# Nanobody variants against a histidine-containing phosphotransfer protein

The target was a histidine-containing phosphotransfer protein from Poaceae.

Target sequence: MDAANQLTALLNNMFATGLLDEQFQQLQMLQDPSAPDFVSEVVTLFCQDGERIIGELAKLLEKPTVDFDRVDAFVHQLKGSSASVGAQKVKNTCVQFREVCQLKSRDGCLKTLDLVRTEFYDLRGKFQTMLQLEKHIQGFK

Starting nanobody, numbered sequentially along the chain: QLQLVESGGGLVQAGGSMRLSCAASRNTEDDLVGWHRQAPGKQRELVAKIYGGSTSYADSVKGRFTISRDNTKNTVYLQMNSLKVEDTAVYYCAAFDFPKILMYWGQGTQVTVSS

Predicted starting complex, target first:
């Protein structure tokens, strides 16, 4: 199966499993010869920022006294960027995270953080594969 | 945060012209700004975009629509000429902020092209 068919199959799976939603298609429509790297740049920035946010959330939730306002601020930021790139599953878990954060439930936040981490790194791995396939299609360096 | 307000929509006869405006709450010269549309029962589609000095258009509007920017007014325009019934849709302005990884949407303006 060539790289183009593999890329199509990967993206179809990501949409079918709800990892991505239609907002990601809006991002893809912004990429053309005048902005040929748009999707790769956005995805790269998203993955870097998401990894940083998840790390900060883990640090905040390890403390004996949890600063739930700061937890909520980081989750809100990850929710916003996830919605903007079409990361539906991560976005939806961020909504749940904010709910348990409003309840000031440390255990709820820790459980939801584990879920967000799992979903985010699954997405990140698939995005990395997507970018490698796109490089193959554009030619080998 | 960035607010986008569309204006200029309404009813127009086929063959006519209309100009949409997207007023932004800040300068968007470093953003990727686009006009999108959604017809009833259809997926939202990109119509035109401007990023830096480059513009691009969907094939269905090329030669009829022109996107432009006035940075002194923080406004992006869509000039629509030779309008067709098929252009009937809600038109949305959108801006993508690269550093913040955020896409902002306006609330939309209805364009109705009557035969």
């Amino acid at each position: 199966m060539d790289a183009a068919n593999q890329l199509t199959a990967l993206l179809n799976n990501m949409f079918a499993t709800g990892l991505l939603d239609e907002q990601f298609q809006q991002l893809q429509m912004l990429q053309d010869p005048s902005a040929p790297d748009f999707v790769s740049e956005v995805v790269t920035l998203f993955c870097q920022d998401g990894e940083r946010i998840i790390g900060e959330l883990a640090k905040l939730l390890e403390k004996p006294t949890v600063d739930f306002d700061r937890v909520d601020a980081f989750v809100h930021q990850l929710k916003g960027s996830s919605a903007s790139v079409g990361a539906q599953k991560v976005k939806n878990t961020c909504v749940q995270f904010r709910e348990v954060c409003q309840l000031k439930s440390r255990d709820g936040c820790l459980k939801t953080l584990d879920l967000v981490r799992t979903e985010f790194y699954d997405l990140r791995g698939k995005f990395q594969t997507m970018l490698q396939l796109e490089k193959h299609i554009q030619g080998f360096k | 945060q960035l607010q986008l307000v569309e204006s200029g929509g309404g009813l127009v006869q086929a063959g006519g012209s209309m100009r949409l405006s997207c007023a932004a709450s800040r300068n968007t010269e470093d953003d990727l700004v686009g006009w999108h549309r959604q017809a009833p029962g259809k997926q939202r589609e990109l119509v035109a975009k401007i990023y830096g000095g480059s513009t691009s258009y969907a094939d269905s509007v090329k030669g009829r629509f022109t996107i432009s920017r006035d940075n002194t007014k923080n406004t992006v325009y869509l000039q629509m000429n030779s309008l067709k019934v098929e252009d009937t849709a809600v038109y949305y302005c959108a801006a993508f902020d690269f550093p913040k990884i955020l896409m902002y949407w306006g609330q939309g303006t209805q364009v109705t092209v009557s035969s």

All structures and effects on binding described here were predicted computationally, not measured.

1. K49Y, in CDR2 of the binder, was computed to be strongly unfavorable relative to the starting design, which served as the reference (the best design so far). The lysine had formed a salt bridge with target D32, lain against target L30 and donated a hydrogen bond to that leucine's backbone. The candidate could not be placed reliably on the target, so the tyrosine's contacts were unknown. A rigid, neutral ring cannot form a salt bridge, which may explain the loss. K49 was retained.

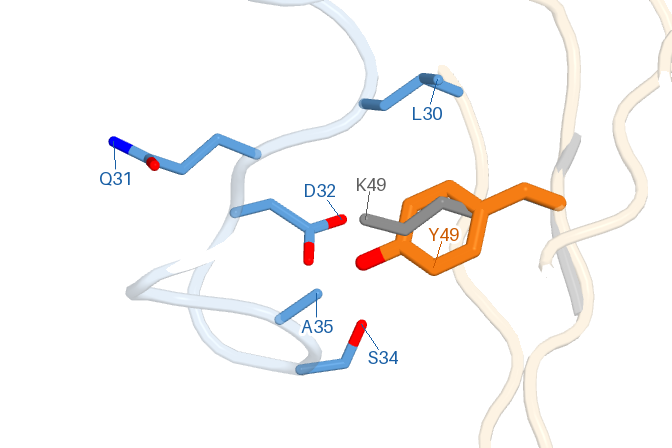
K49Y overlaid on the reference pose near target L30, Q31, D32, S34 and A35, with the old side chain in gray, the new one in orange and target residues in blue. Dashes in these pictures mark polar contacts in a single prediction; the text follows the consensus of the predictions, so the two can differ.

2. L32W, in CDR1, was computed to be unfavorable, and the reference stayed the same. The binder's leucine had rested against a hydrophobic patch formed by target L30 and F38. With tryptophan, the prediction gave no dependable binding arrangement. Tryptophan is also hydrophobic, so the likelier problem was that its indole ring was too large for the space.

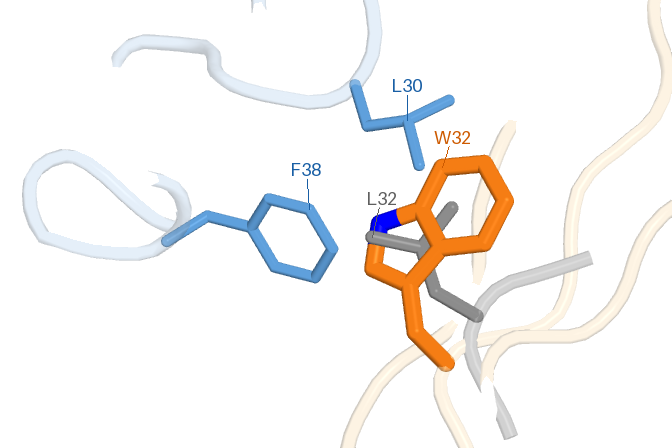
L32W, shown with target L30 and F38.

3. At the same position, L32I was computed to be favorable. The isoleucine kept the contact with target F38 but no longer lay against target L30. Meanwhile, in CDR3, binder F96 picked up target L30, and binder F98 reached target E41 and L45. Isoleucine has the same volume as leucine but branches closer to the backbone, and that change of shape may have let CDR3 settle more closely on the target. This candidate became the reference.

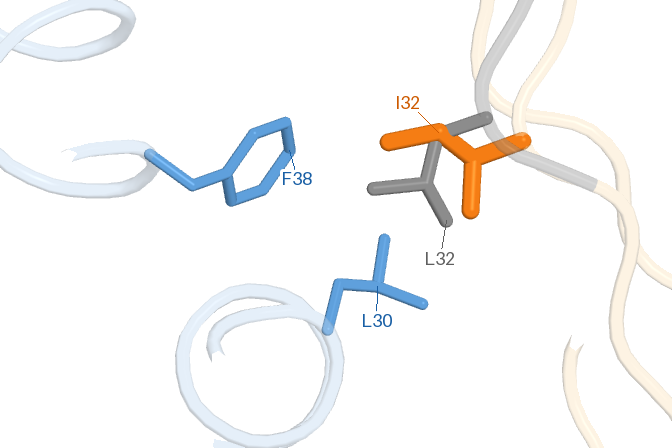
L32I beside target L30 and F38.

4. The CDR3 replacement F98L was computed to be favorable and was carried forward. The phenylalanine had touched target F38, E41, V42 and L45, whereas the leucine kept only V42 and L45. The contacts alone did not explain the gain. One possibility is that a smaller, non-aromatic side chain sat more comfortably on this face of the target helix.

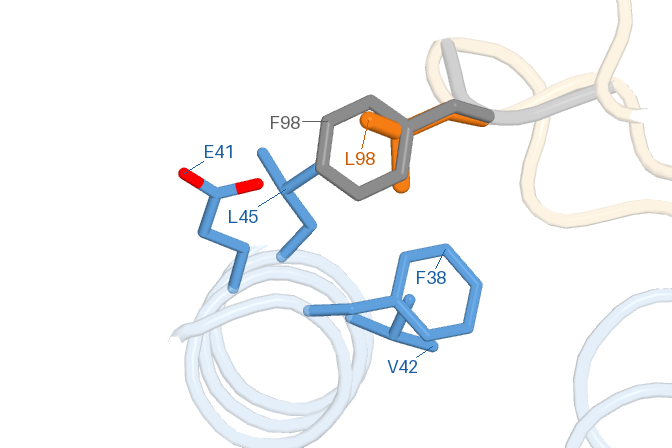
F98L with target F38, E41, V42 and L45.

5. For F96W, also in CDR3, the computed effect was unfavorable. The phenylalanine had sat in a hydrophobic cluster of target L27, L30, F38 and V42. Tryptophan lost L30, kept the others and extended to target S84, while binder I101 gained a contact with target D49. The larger ring seemed to fit the cluster less well, exchanging a nonpolar partner for a polar one. The reference kept F96.

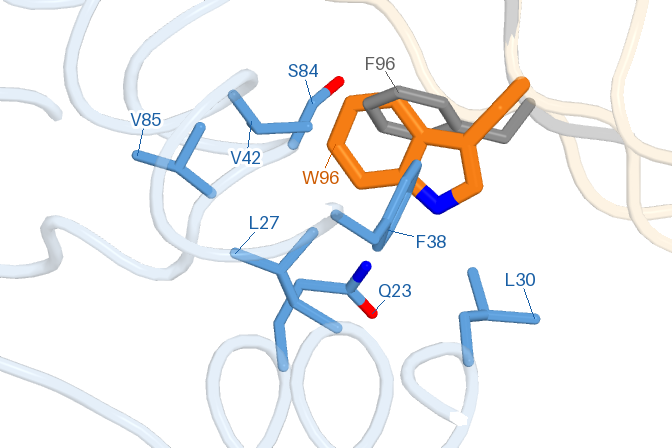
F96W among target Q23, L27, L30, F38, V42, S84 and V85.

6. Further along CDR3, L102N was computed to be unfavorable and was not kept. The leucine had packed against target G80, whose lack of a side chain leaves the helix surface open to a close approach. Asparagine only grazed target G80, S81 and S84. Binder I101 gained a backbone hydrogen bond to target S84, but this apparently did not make up for the lost nonpolar cover over the glycine.

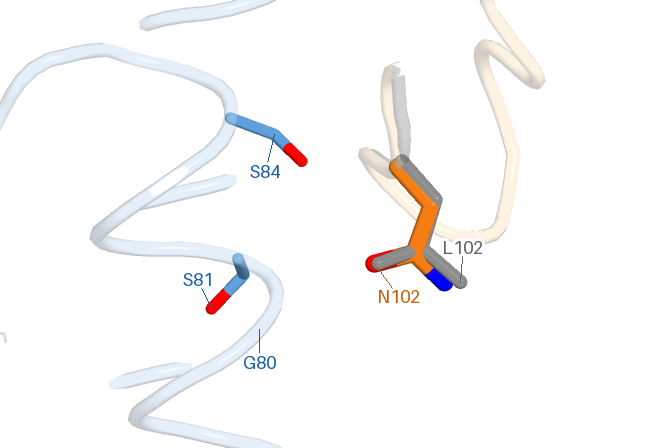
L102N next to target G80, S81 and S84.

7. The candidate carrying L98K in CDR3 was computed to be favorable. Where the leucine had touched target V42 and L45, the lysine lay along target E41 and L45 and formed a salt bridge with E41. Lysine can suit the border of a hydrophobic patch, because its methylene chain packs while its charged tip reaches a nearby acid. The added charge pair was the probable source of the gain, and K98 entered the reference.

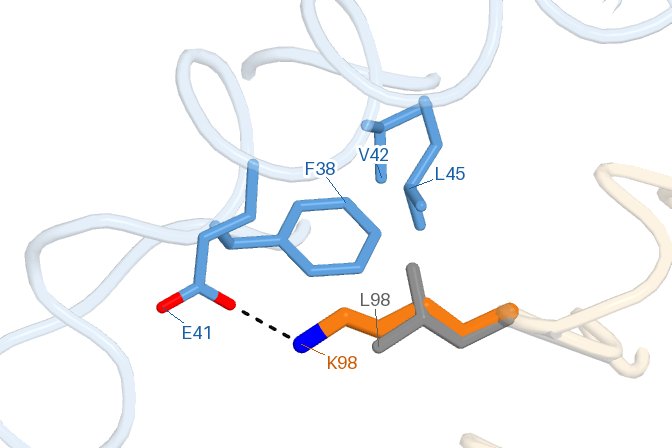
L98K with target F38, E41, V42 and L45.

8. In CDR2, K49Q was computed to be strongly unfavorable. Glutamine preserved both the packing against target L30 and the hydrogen bond to its backbone, but the salt bridge with target D32 gave way to hydrogen bonds with target D32 and S34. Nearby, binder Y51 and S54 gained contacts with target A35 and S34, respectively. Binder R44 lost its packing and backbone hydrogen bond with target Q26, and binder K98 shifted from target L45 to V42. The result suggested that neutral hydrogen bonds could not stand in for the positive charge, although the other shifts may have contributed. The reference was unchanged.

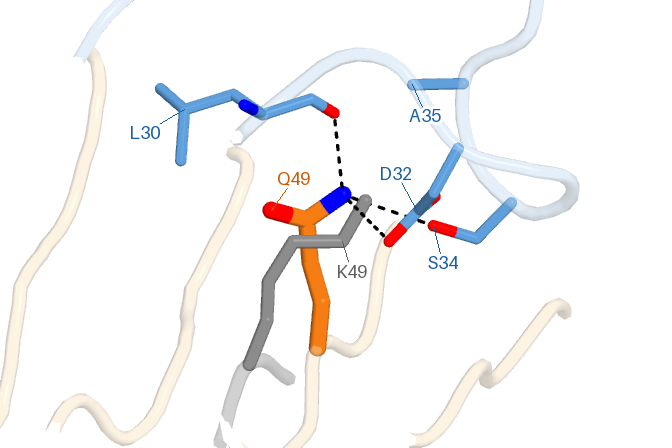
K49Q near target L30, D32, S34 and A35.

9. F96Y, in CDR3, had a strongly unfavorable computed effect and was set aside. Tyrosine touched the same target residues as phenylalanine (L27, L30, F38 and V42), so its own contacts did not account for the drop. Elsewhere, binder R44 stopped packing against target Q26, binder Y51 met target A35, and binder K98 moved from target L45 to V42. A plausible cause was the cost of burying a hydroxyl group in nonpolar surroundings without a hydrogen-bond partner.

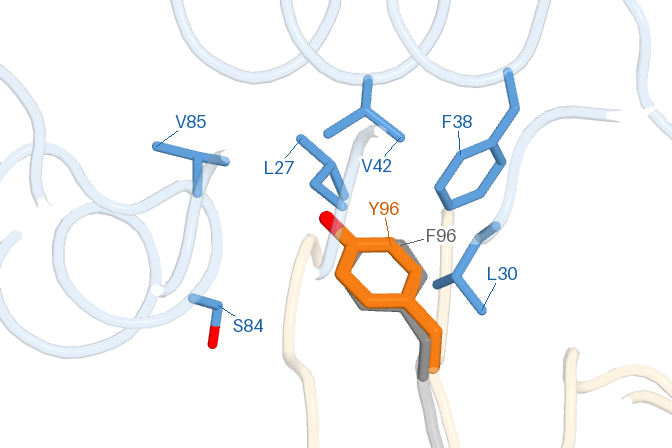
F96Y among target L27, L30, F38, V42, S84 and V85.

10. The CDR2 replacement G53T was computed to be roughly neutral. Neither the glycine nor the threonine made a consistent contact with the target. The loop appeared to tolerate a side chain here without gaining anything from it, and the reference kept G53.

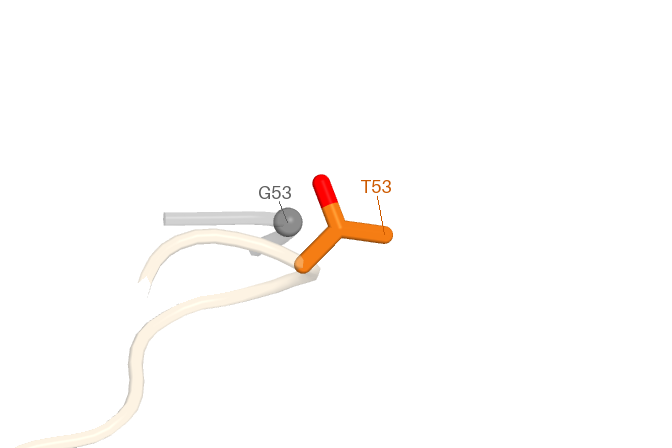
G53T, with no target residue close enough to be drawn.

11. I101V, in CDR3, was computed to make little difference. Valine contacted target L45, F46 and S81 just as isoleucine had, although binder K98 lost its contact with target L45. Both side chains are hydrophobic and beta-branched, and this part of the target seemed indifferent to the extra carbon. I101 stayed in the reference.

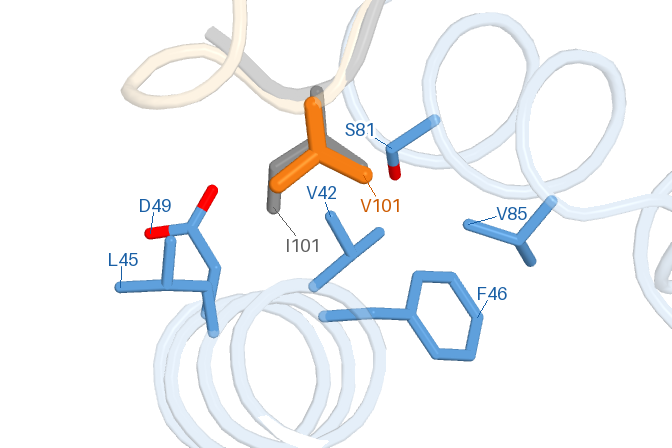
I101V with target V42, L45, F46, D49, S81 and V85.

12. With K49H in CDR2, the computed outcome was strongly unfavorable. Histidine still lay against target L30 but lost the hydrogen bond to its backbone, and it met target D32 with a hydrogen bond in place of the salt bridge. Binder R44 and W105 both stopped packing against target Q26, and binder K98 traded target L45 for V42. Histidine is shorter than lysine and mostly uncharged at neutral pH. Together with the tyrosine and glutamine candidates, it pointed to a need for a long, positively charged side chain, and K49 remained.

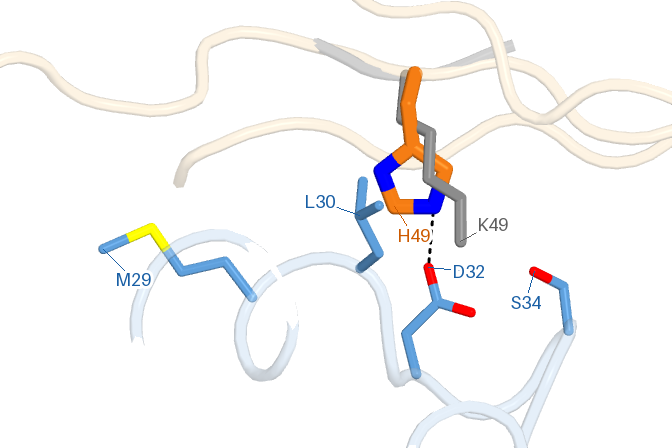
K49H near target M29, L30, D32 and S34.

13. The CDR3 replacement F96S was computed to be strongly unfavorable. The phenylalanine had bridged target L27, L30, F38 and V42, and without it no trustworthy pose emerged. A small polar serine would presumably leave that hydrophobic cluster unfilled. Since tryptophan and tyrosine had also fared worse, the site appeared sensitive to both size and polarity. The reference again kept F96.

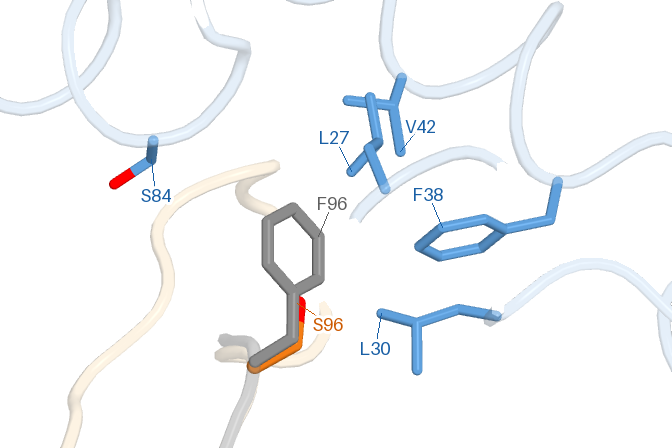
F96S overlaid on the reference pose, with target L27, L30, F38, V42 and S84.

14. M103Y, toward the end of CDR3, was computed to be favorable. The methionine had contributed a backbone hydrogen bond to target S84. Tyrosine kept that bond and also packed against target Q23, Q26, L27, L30 and S84. Binder K98 added a contact with target V42, while binder S56 lost its hydrogen bond to target D32. The gain most likely came from the ring covering a surface that methionine had left unused, whose mix of leucines and polar residues suits tyrosine. This candidate became the reference.

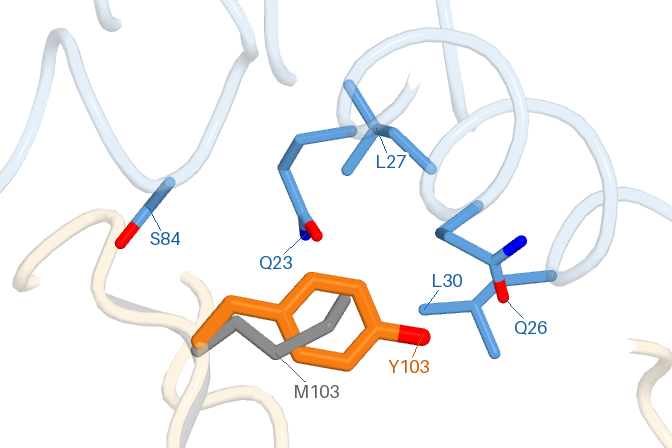
M103Y with target Q23, Q26, L27, L30 and S84.

15. For S56N, in CDR2, the computed effect was about neutral. In the reference, the serine only brushed target D32, and asparagine did no more. Binder I101 gained a backbone hydrogen bond to target S84, with no evident benefit. Position 56 seemed to lie at the margin of the interface, and the replacement was not adopted.

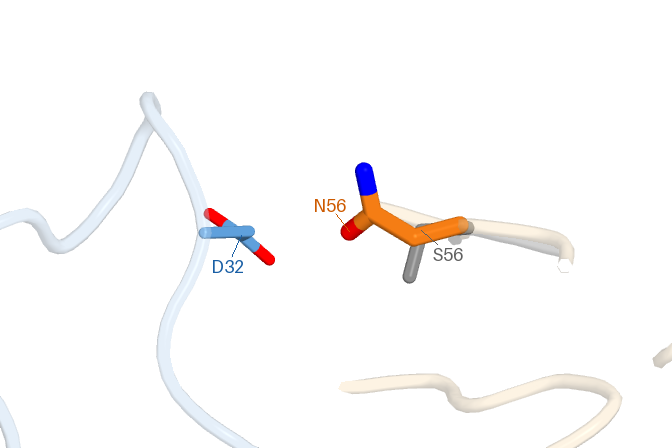
S56N beside target D32.

The best design overall carried L32I+F98K+M103Y, with position 98 reached by way of leucine. It was computed to be strongly favorable relative to the starting nanobody, and its interface was predicted with confidence.

Final sequence: QLQLVESGGGLVQAGGSMRLSCAASRNTEDDIVGWHRQAPGKQRELVAKIYGGSTSYADSVKGRFTISRDNTKNTVYLQMNSLKVEDTAVYYCAAFDKPKILYYWGQGTQVTVSS

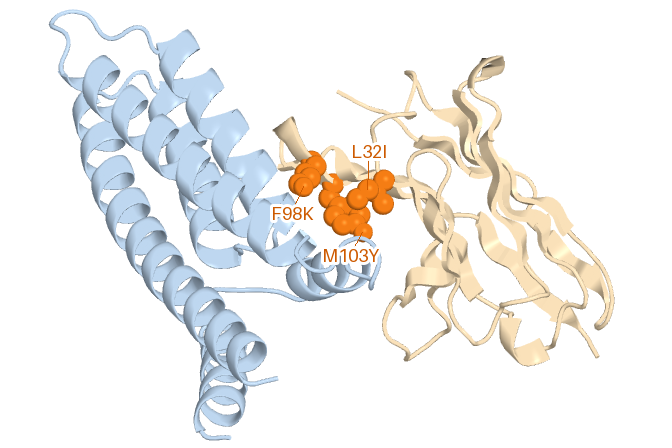
The whole final complex, with the target in pale blue, the binder in pale orange and the side chains that differ from the start as orange spheres.

Against this target, the predictions favored a closely fitted hydrophobic center. Phenylalanine was preferred at binder position 96, facing target L27, L30, F38 and V42. Isoleucine suited binder position 32, where it touched both target L30 and F38 in the final model, and tyrosine at 103 extended the packing to target Q23, Q26 and S84. Binder position 101 accepted isoleucine or valine against target L45, F46 and S81, while leucine at 102 covered target G80.

Around that center, the predictions favored lysines opposite the target's acids: binder K49 with target D32 and the backbone of target L30, and binder K98 with target E41. The binder's framework added hydrogen bonds from H36 and R44 to target Q26 and from W105 to target Q23, along with packing of L46 against target M29, though these positions were not varied. The replacements tried at binder positions 53 and 56 mattered little. The predictions argued against removing the charge at binder position 49, placing a bulky ring at 32, using a larger or more polar residue at 96, or putting a small polar side chain at 102.